Mutating an antibody Fv against a bacterial acyl carrier protein

The target is a bacterial acyl carrier protein, one of the small proteins that ferry acyl intermediates between biosynthetic enzymes. The site is a mostly helical face with adjoining loops, where exposed hydrophobic side chains sit beside several acidic ones.

Target sequence: MMSLEQVFANALGIELATVNDALAYNSIPQWDSVAHMGLIAQLEDAYGMLLDTDDIIDMSSVGKAREILAKYDVVL

Starting Fv: VH: EVQLVESGGGLVQPGGSLRLSCAASGFTSNYRALHWVRQAPGKGLEWVASITRVTGPTSYADSVKGRFTISADTSKNTAYLQMNSLRAEDTAVYYCAREDRFLIKIDNGEYLERRTYWGQGTLVTVSS VL: DIQMTQSPSSLSASVGDRVTITCRASQSIRSNLAWYQQKPGKAPKLLIYSASYLASGVPSRFSGSRSGTDFTLTISSLQPEDFATYYCQQYSSHAQTFGQGTKVEIK

Co-folded model of the target and the binder:
Amino acid sequence: MMSLEQVFANALGIELATVNDALAYNSIPQWDSVAHMGLIAQLEDAYGMLLDTDDIIDMSSVGKAREILAKYDVVL
Amino acid sequence: EVQLVESGGGLVQPGGSLRLSCAASGFTSNYRALHWVRQAPGKGLEWVASITRVTGPTSYADSVKGRFTISADTSKNTAYLQMNSLRAEDTAVYYCAREDRFLIKIDNGEYLERRTYWGQGTLVTVSS
Amino acid sequence: DIQMTQSPSSLSASVGDRVTITCRASQSIRSNLAWYQQKPGKAPKLLIYSASYLASGVPSRFSGSRSGTDFTLTISSLQPEDFATYYCQQYSSHAQTFGQGTKVEIK
């Protein structure tokens, strides 16, 4: 299972070393609304689950993503 | 513009096999899943199978599990439903449906738009 | 499996009437509920997604709402083109289910 940080790095096209819990939606040009949907799809594929609409919209940072995925019993 | 066309339906005897195809205009980053949904004559809609993105998980209704297999081939922009051990109760129009998701910006936030695209359906008749 | 109980199975109404159709889920599906319209010989058409969001190109007389596991489709003023069969669909998990359908007929 790929780490959360690696999924983010791959989906956003950024270096793994720059991915931390503080990284936020729209805080870098690589994480805009279009990239967000690609990221969501890759998270769902990587962890074998479907995110609810509210959770997709609320996923505003890597740290938030960790909290949200815990609701789906994803072991990180 | 997403367009879906089903093919491969026809008349088959019980115990036989058919392979349905769903030709799509392409797969994009907004593509979430492809589904097969059937409708027996005069009856309601019944979900049959799904594939989440090309490489993602598959799922099946209990009524078809072990007999039907959903797959996709991105090189041909086509999804398939392999139907084995067919029974009279499998008689239906089979639709393929594609689900896409879009994040839409508005004045004071974002919302998630879900779009679905459906083919015209292909008839499968299982009869002696 | 999540069961979707849709009611009524049919109804008769006149143009201009307010129509409500309900679905109940057997367990929580959050807001992962869609409403479809289907006319004879045609594929279903998405009306409502995420319980309450109007699909693109769908007239504003259609609306959806959620209270817990209870979901309602409302047509505020029925038009001639609205005579059709309506289905709810849950998409909360990998296994999806449709309600039994509601046929809306002209009185």
């Amino acid at each position: 299972m790929m780490s959360l940080e690696q999924v983010f790095a791959n989906a956003l096209g950024i270096e793994l070393a720059t991915v931390n819990d503080a990284l936020a939606y729209n805080s870098i040009p690589q994480w805009d609304s279009v990239a967000h949907m690609g990221l969501i799809a890759q998270l769902e594929d990587a962890y074998g689950m479907l995110l609810d609409t509210d959770d997709i919209i609320d996923m505003s940072s890597v740290g938030k993503a960790r909290e949200i995925l815990a609701k789906y019993d994803v072991v990180l | 513009e997403v367009q879906l066309v089903e093919s491969g339906g026809g008349l088959v005897q019980p115990g036989g096999s058919l392979r349905l195809s769903c030709a799509a205009s392409g797969f994009t980053s907004n593509y979430r899943a492809l589904h097969w949904v059937r409708q027996a004559p005069g009856k309601g809609l019944e979900w049959v199978a799904s594939i989440t993105r090309v490489t993602g998980p598959t799922s099946y209704a209990d009524s078809v599990k072990g007999r039907f297999t959903i797959s996709a081939d991105t090189s041909k922009n086509t999804a398939y439903l392999q139907m084995n051990s067919l029974r009279a109760e499998d008689t239906a129009v089979y639709y393929c449906a594609r689900e896409d998701r879009f994040l839409i910006k508005i004045d004071n936030g974002e919302y998630l738009e879900r779009r679905t695209y459906w083919g015209q359906g292909t008839l499968v008749t299982v009869s002696s | 499996d999540i069961q979707m109980t849709q009611s009524p199975s049919s109804l008769s109404a006149s143009v201009g009437d307010r129509v409500t159709i309900t679905c109940r889920a057997s367990q929580s599906i959050r807001s992962n509920l869609a409403w479809y319209q289907q006319k004879p010989g045609k594929a279903p058409k998405l009306l409502i997604y995420s319980a309450s969001y109007l699909a693109s190109g769908v007239p504003s007389r259609f609306s959806g709402s959620r209270s817990g596991t209870d979901f309602t489709l409302t047509i505020s003023s029925l038009q001639p083109e609205d005579f059709a069969t309506y289905y709810c669909q849950q998409y909360s998990s990998h296994a999806q289910t449709f309600g039994q359908g509601t046929k809306v007929e002209i009185k």

HC and LC mark the antibody's heavy and light chains, and numbering runs sequentially along each chain shown, not by an antibody scheme. All the structures and effects here are model predictions, and none has been tested experimentally.

At the start, HC Arg32 and HC Arg101 form salt bridges with target Glu44, and HC Arg53 forms one with target Asp45. In CDR-H3, HC Leu103 lies against target Ser33, His36 and Met37, and HC Leu112 against target Met37, Thr53 and Ile56. LC Arg30 sits by target Asp52, Asp55 and Tyr72, while LC Ser50 hydrogen-bonds to target Thr53. This design is the first lead, and each step mutates whichever design is the current lead.

Step 1. Given HC S29Y/L112V, the model expects improved binding. HC position 29, in CDR-H1, makes no consistent contact as either serine or tyrosine. HC Val112 keeps the leucine's contacts with target Thr53 and Ile56 but no longer reaches Met37, and HC Glu110 stops leaning on target Tyr25. A compact branched side chain may suit this hydrophobic patch, but lost contacts don't explain a gain, and neither mutation can be credited alone. Both are carried forward in the new lead.

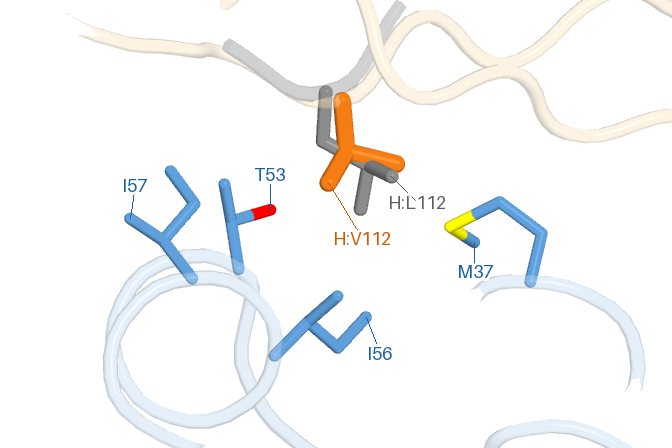
HC L112V with target Met37, Thr53, Ile56 and Ile57, showing the old side chain in gray, the new one in orange and the target residues in blue. Each close-up shows one of several predicted models, with close polar atoms joined by dashes; the description keeps to bonds found in a majority of the models.

Step 2. Here HC K105M with LC H94Q lowers predicted binding. HC Lys105, in CDR-H3, only grazes target Tyr25 and Asn26, whereas the methionine settles against Tyr25 and Ser33. In CDR-L3, LC His94 brushes target Gly48, and the glutamine has no lasting contact. The Fv also moves on the target. HC Thr52 gains target Leu50 and HC Arg101 gains Ile56, but HC Arg32 loses its salt bridges to Glu44 and Asp45, and HC Thr52 its hydrogen bond to Asp45. The added packing apparently doesn't pay for those polar losses. The pair is dropped.

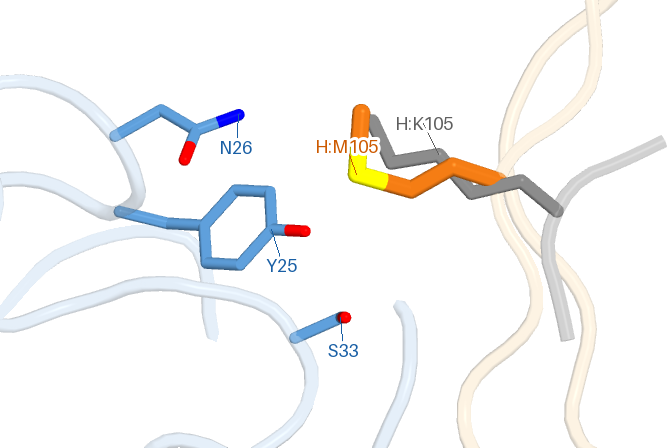
HC K105M with target Tyr25, Asn26 and Ser33.

Step 3. What HC V112S produces is much weaker predicted binding. The valine rests against target Thr53 and Ile56, but with serine the model cannot place the Fv reliably, so there are no new contacts to read. Serine is smaller and polar, and would cover an isoleucine poorly. Since leucine and valine both sit on this patch, the likely requirement is a nonpolar side chain. Valine stays.

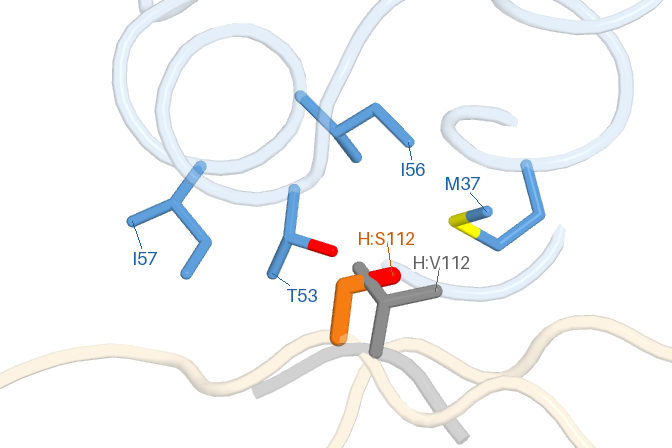
HC V112S with target Met37, Thr53, Ile56 and Ile57.

Step 4. The binder bearing LC R30L is predicted to engage the target less tightly than the current lead does. In the lead, this CDR-L1 arginine lies against target Asp52 and Tyr72 and forms a salt bridge with Asp52. Leucine keeps only the tyrosine contact. LC Asn32 gains a hydrogen bond to the backbone of target Leu50, and LC Tyr91 meets that leucine, without making up the difference. Arginine probably suits the spot because it offers both a long stem for the ring and a charge for the carboxylate. It is retained.

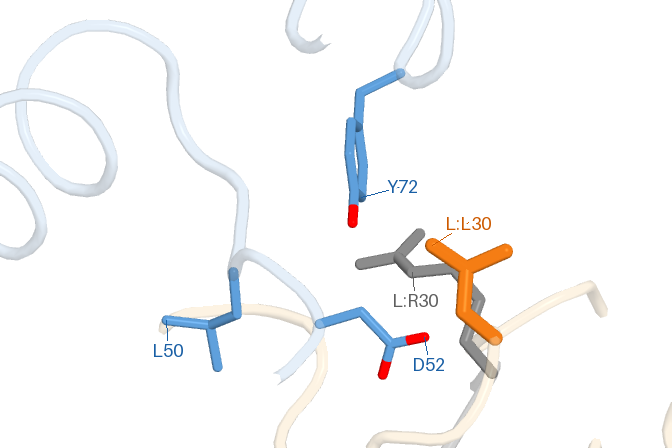
LC R30L with target Leu50, Asp52 and Tyr72.

Step 5. The prediction for HC Y111G places it about level with the current lead. This CDR-H3 position only skims target Ile57, with or without the ring. That a whole aromatic side chain can go with so little effect suggests it contributes little to the interface, even though it is next door to HC Val112. The lead keeps its tyrosine.

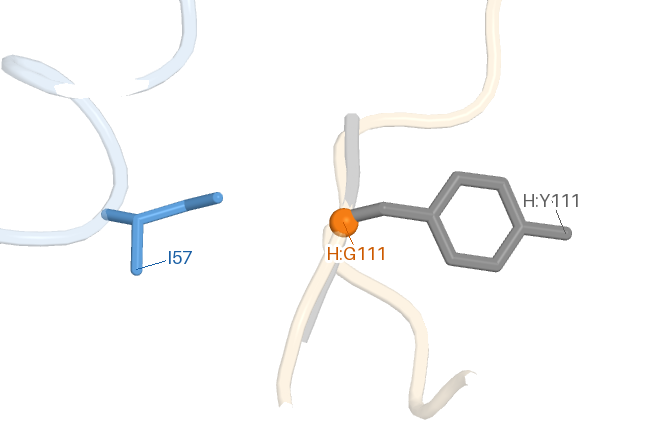
HC Y111G with target Ile57.

Step 6. In this model, HC R32Y appears to leave the Fv worse at binding the target. The CDR-H1 arginine touches target Ala41 and pairs with Glu44 and Asp45, while the tyrosine finds no stable partner. The Fv repositions, bringing HC Tyr31 onto target Met37, Gly38 and Ala41. Meanwhile HC Thr52 and HC Pro57 lose their hold on Asp45, and HC Arg101 leaves Met37. A rigid, neutral ring seems a poor substitute for a flexible cation beside these acids, though the cost may come from the wider rearrangement. The mutation is discarded.

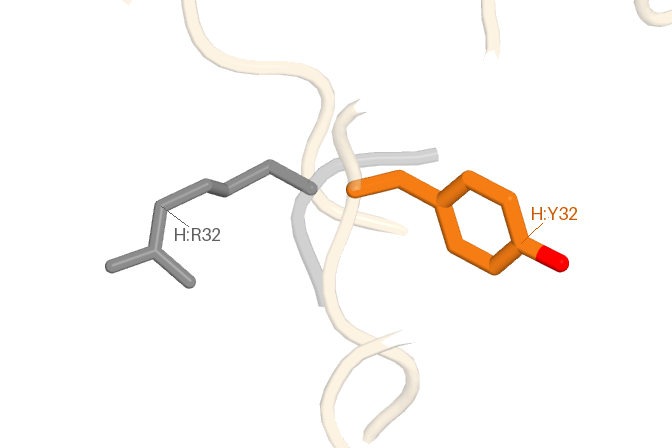
HC R32Y, with the old binder laid onto the new pose and no target residue near enough to draw.

Step 7. Given HC G56A, the model expects essentially unaltered binding. Glycine and alanine at this CDR-H2 position both make only glancing contact with target Asp45. The loop seems to have room for a methyl group but gets nothing from it, and the lead is unchanged.

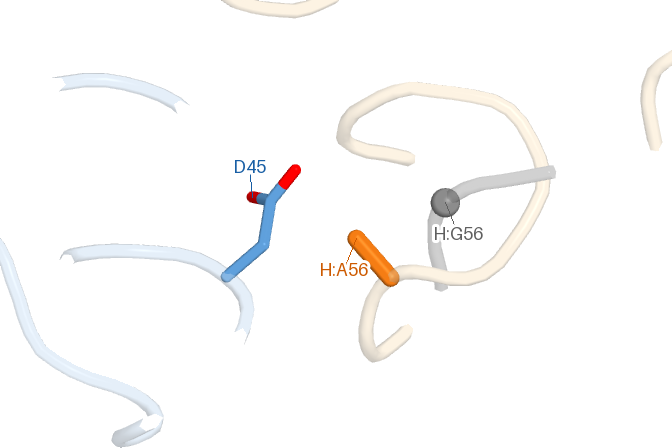
HC G56A with target Asp45.

Step 8. Here HC P57K raises predicted binding by a large margin. Proline and lysine both lie against target Asp45, and the lysine shows no salt bridge, so the differences are mostly elsewhere. HC Val54 now meets target Ala41, LC His94 meets Glu44, and HC Arg32 rests on Leu50 while giving up its salt bridges to Glu44 and Asp45. Removing proline's backbone constraint may let CDR-H2 seat better, and a positive charge may help near this acidic stretch. Evidently the HC Arg32 salt bridges are not essential in this arrangement. This becomes the current lead.

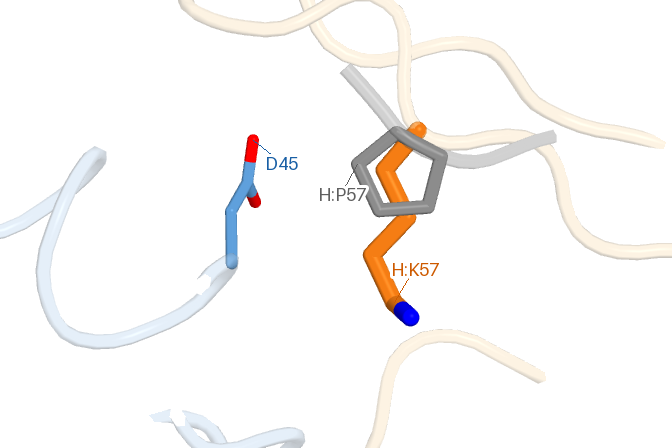
HC P57K with target Asp45.

Step 9. What HC T52R with LC H94Y produces, according to the model, is much weaker binding. HC Thr52, in CDR-H2, touches target Asp45 and hydrogen-bonds to it, and the arginine swaps that bond for a salt bridge. LC His94 is by now well engaged, contacting target Glu44, Gly48, Met49 and Leu50 and hydrogen-bonding to Asp45. Tyrosine keeps only Leu50, and HC Val54 comes off Ala41. Two larger side chains may crowd the area around Asp45, but this step can't apportion the blame. Neither is kept.

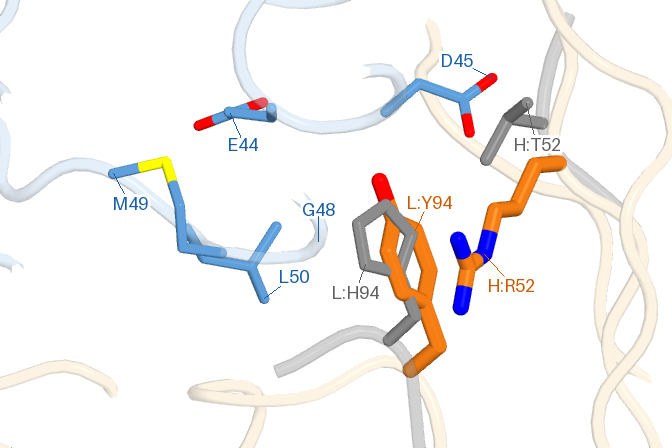
LC H94Y and HC T52R with target Glu44, Asp45, Gly48, Met49 and Leu50.

Step 10. The binder bearing HC T52R/D100E is predicted to engage the target far less tightly than the current lead does. HC position 100, in CDR-H3, has no regular contact with either acid in place. HC Arg52 touches target Asp45 without the threonine's hydrogen bond or any salt bridge. HC Lys57 also loses Asp45, and LC His94 loses both its Glu44 contact and its hydrogen bond to Asp45. The damage clusters around that aspartate, which hints at the arginine. The lead stands.

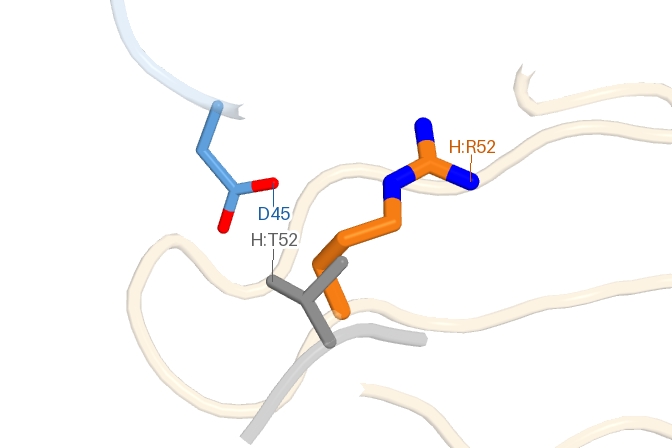
HC T52R with target Asp45.

Step 11. The prediction for HC T52R/E110L places it far below the current lead. HC Arg52 replaces the threonine's hydrogen bond with a salt bridge to target Asp45. In CDR-H3, HC Glu110 rests against target Ile57, which the leucine only brushes here. HC Arg32 regains its salt bridge to Glu44 but leaves Leu50, HC Val54 leaves Ala41, and LC His94 leaves Glu44. In effect, the packing gained in step 8 is undone, and extra charge pairs don't seem to compensate. The pair is not adopted.

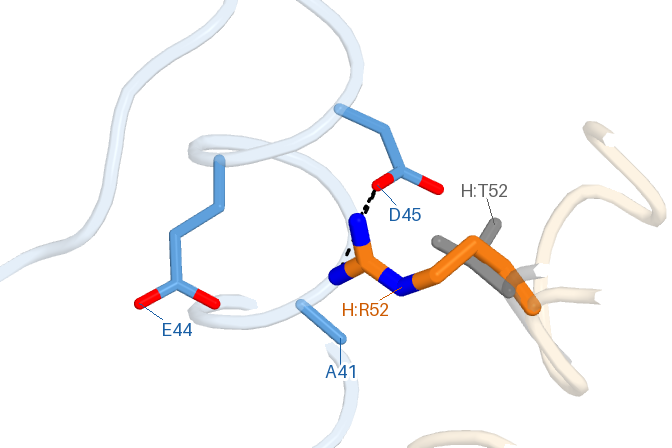
HC T52R with target Ala41, Glu44 and Asp45.

Step 12. In this model, HC T52R/T58I appears to leave the Fv far worse at binding the target. In the lead, HC Thr52 hydrogen-bonds to target Asp45, while HC Thr58, further along CDR-H2, makes no persistent contact. The double mutant has no dependable docked position, so contacts can't explain the result. The lead keeps both threonines.

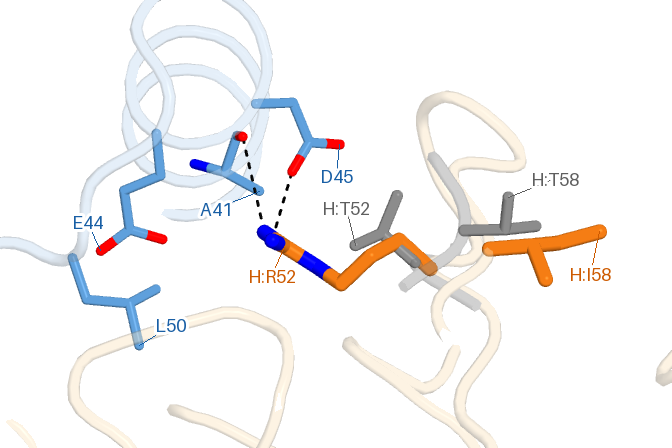
HC T52R/T58I with target Ala41, Glu44, Asp45 and Leu50.

Step 13. Given HC Y31I with LC Q96F, the model expects greatly diminished binding. Neither position, in CDR-H1 and CDR-L3 respectively, holds a contact with the target before or after. Even so, HC Val54 loses target Ala41, and LC His94 loses Glu44 and its hydrogen bond to Asp45, while HC Arg32 regains a salt bridge to Glu44. The effect is presumably indirect, with one or both mutations altering how the contacting loops are supported. Both are dropped.

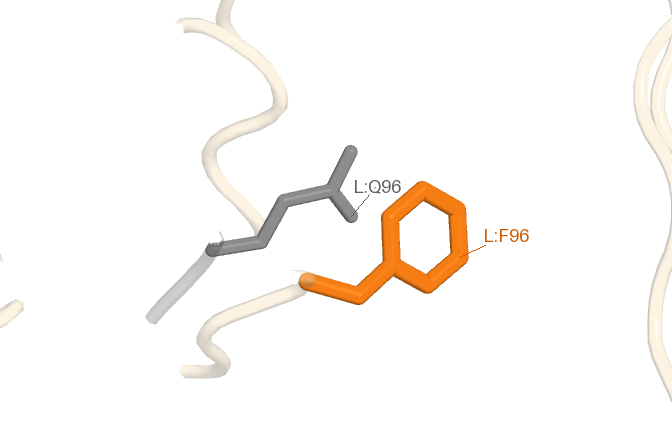
LC Q96F, with no target residue close enough to be drawn.

Step 14. Here HC T52R on its own sharply lowers predicted binding. The arginine trades the threonine's hydrogen bond for salt bridges to target Glu44 and Asp45, and HC Lys57 gains a hydrogen bond to the Asp45 backbone. However, HC Arg32 loses target Leu50, HC Val54 loses Ala41, and LC His94 loses Gly48. The likely problem is size, with a long side chain disturbing the close fit that threonine allows. This mutation is enough to account for steps 9 to 12, so those say little about its partners. Threonine stays.

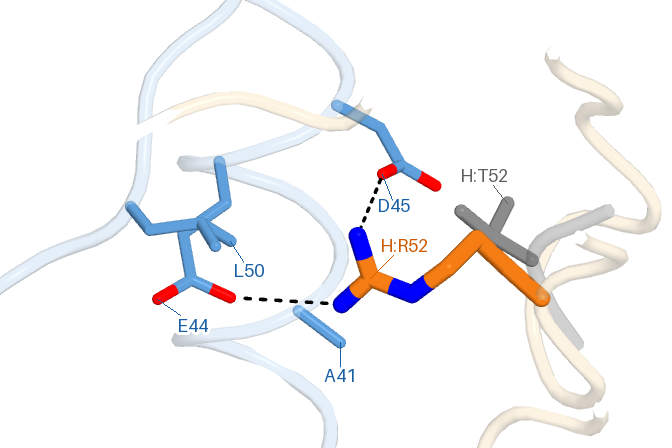
HC T52R with target Ala41, Glu44, Asp45 and Leu50.

Step 15. What HC N30D/E110L produces is tighter predicted binding. HC position 30, in CDR-H1, stays out of regular contact as either asparagine or aspartate. HC Leu110 lies against target Ile57 as the glutamate did, and HC Val112 now reaches Ile57 too. Leucine is a natural neighbor for an isoleucine and may let CDR-H3 cover the patch more fully, but HC N30D could also contribute. Both mutations are carried forward.

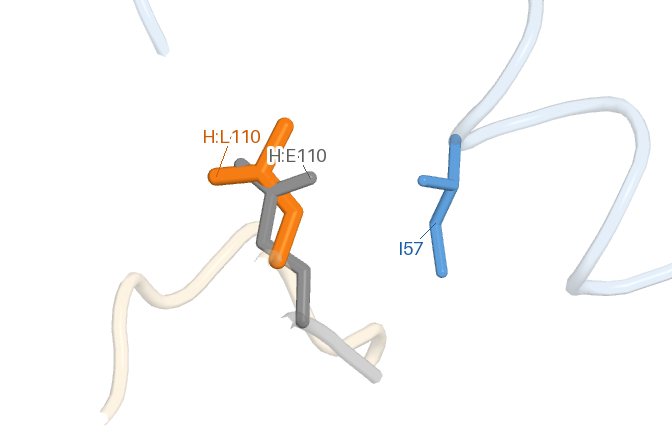
HC E110L with target Ile57.

The best design overall is the lead from step 15, which carries HC S29Y/N30D/P57K/E110L/L112V and the original LC. It is predicted to bind far better than the starting Fv, and the model is confident in its interface.

Final Fv: VH: EVQLVESGGGLVQPGGSLRLSCAASGFTYDYRALHWVRQAPGKGLEWVASITRVTGKTSYADSVKGRFTISADTSKNTAYLQMNSLRAEDTAVYYCAREDRFLIKIDNGLYVERRTYWGQGTLVTVSS VL: DIQMTQSPSSLSASVGDRVTITCRASQSIRSNLAWYQQKPGKAPKLLIYSASYLASGVPSRFSGSRSGTDFTLTISSLQPEDFATYYCQQYSSHAQTFGQGTKVEIK

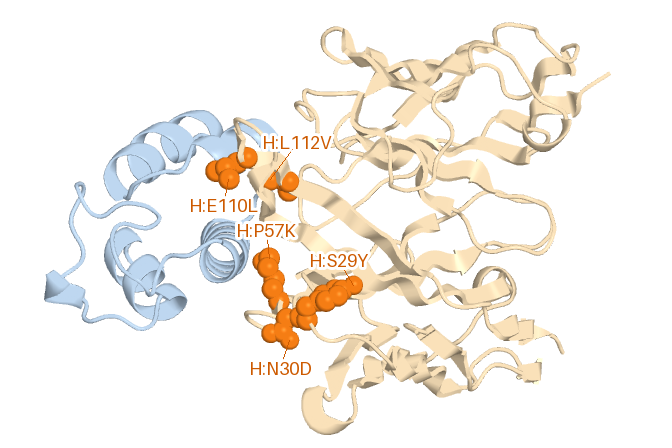
The final complex, with the target in pale blue, the binder in pale orange and side chains that differ from the start as orange spheres.

So what does this target want? On its hydrophobic surfaces, the predictions favor aliphatic side chains. HC Val112 and HC Leu110 cover the patch formed by target Thr53, Ile56 and Ile57, with the nonpolar requirement clearest at HC 112. HC Leu103, never mutated, spans target Tyr25, Ser33, His36 and Met37, and HC Val54 lies against Ala41 and Gln42.

Around target Glu44 and Asp45, the predictions favor a close fit with hydrogen bonding. HC Thr52, HC Thr55 and LC His94 all bond to Asp45, lysine does much better than proline at HC 57, and HC Arg101 supplies the salt bridge to Glu44. Arginine is also preferred to the alternatives tried at HC 32, which ends up against target Leu50, and at LC 30, beside target Asp52 and Tyr72. LC Ser50 and LC Ser92 add hydrogen bonds to target Thr53 and the Leu50 backbone.

The predictions argue against serine at HC 112, tyrosine at HC 32, leucine at LC 30 and arginine at HC 52, however attractive its salt bridges look. HC 56 and HC 111 tolerate the changes tried, but loop residues that make no contact are not automatically safe to mutate. On this acidic face, the model favors a new charge only where the surrounding packing survives it.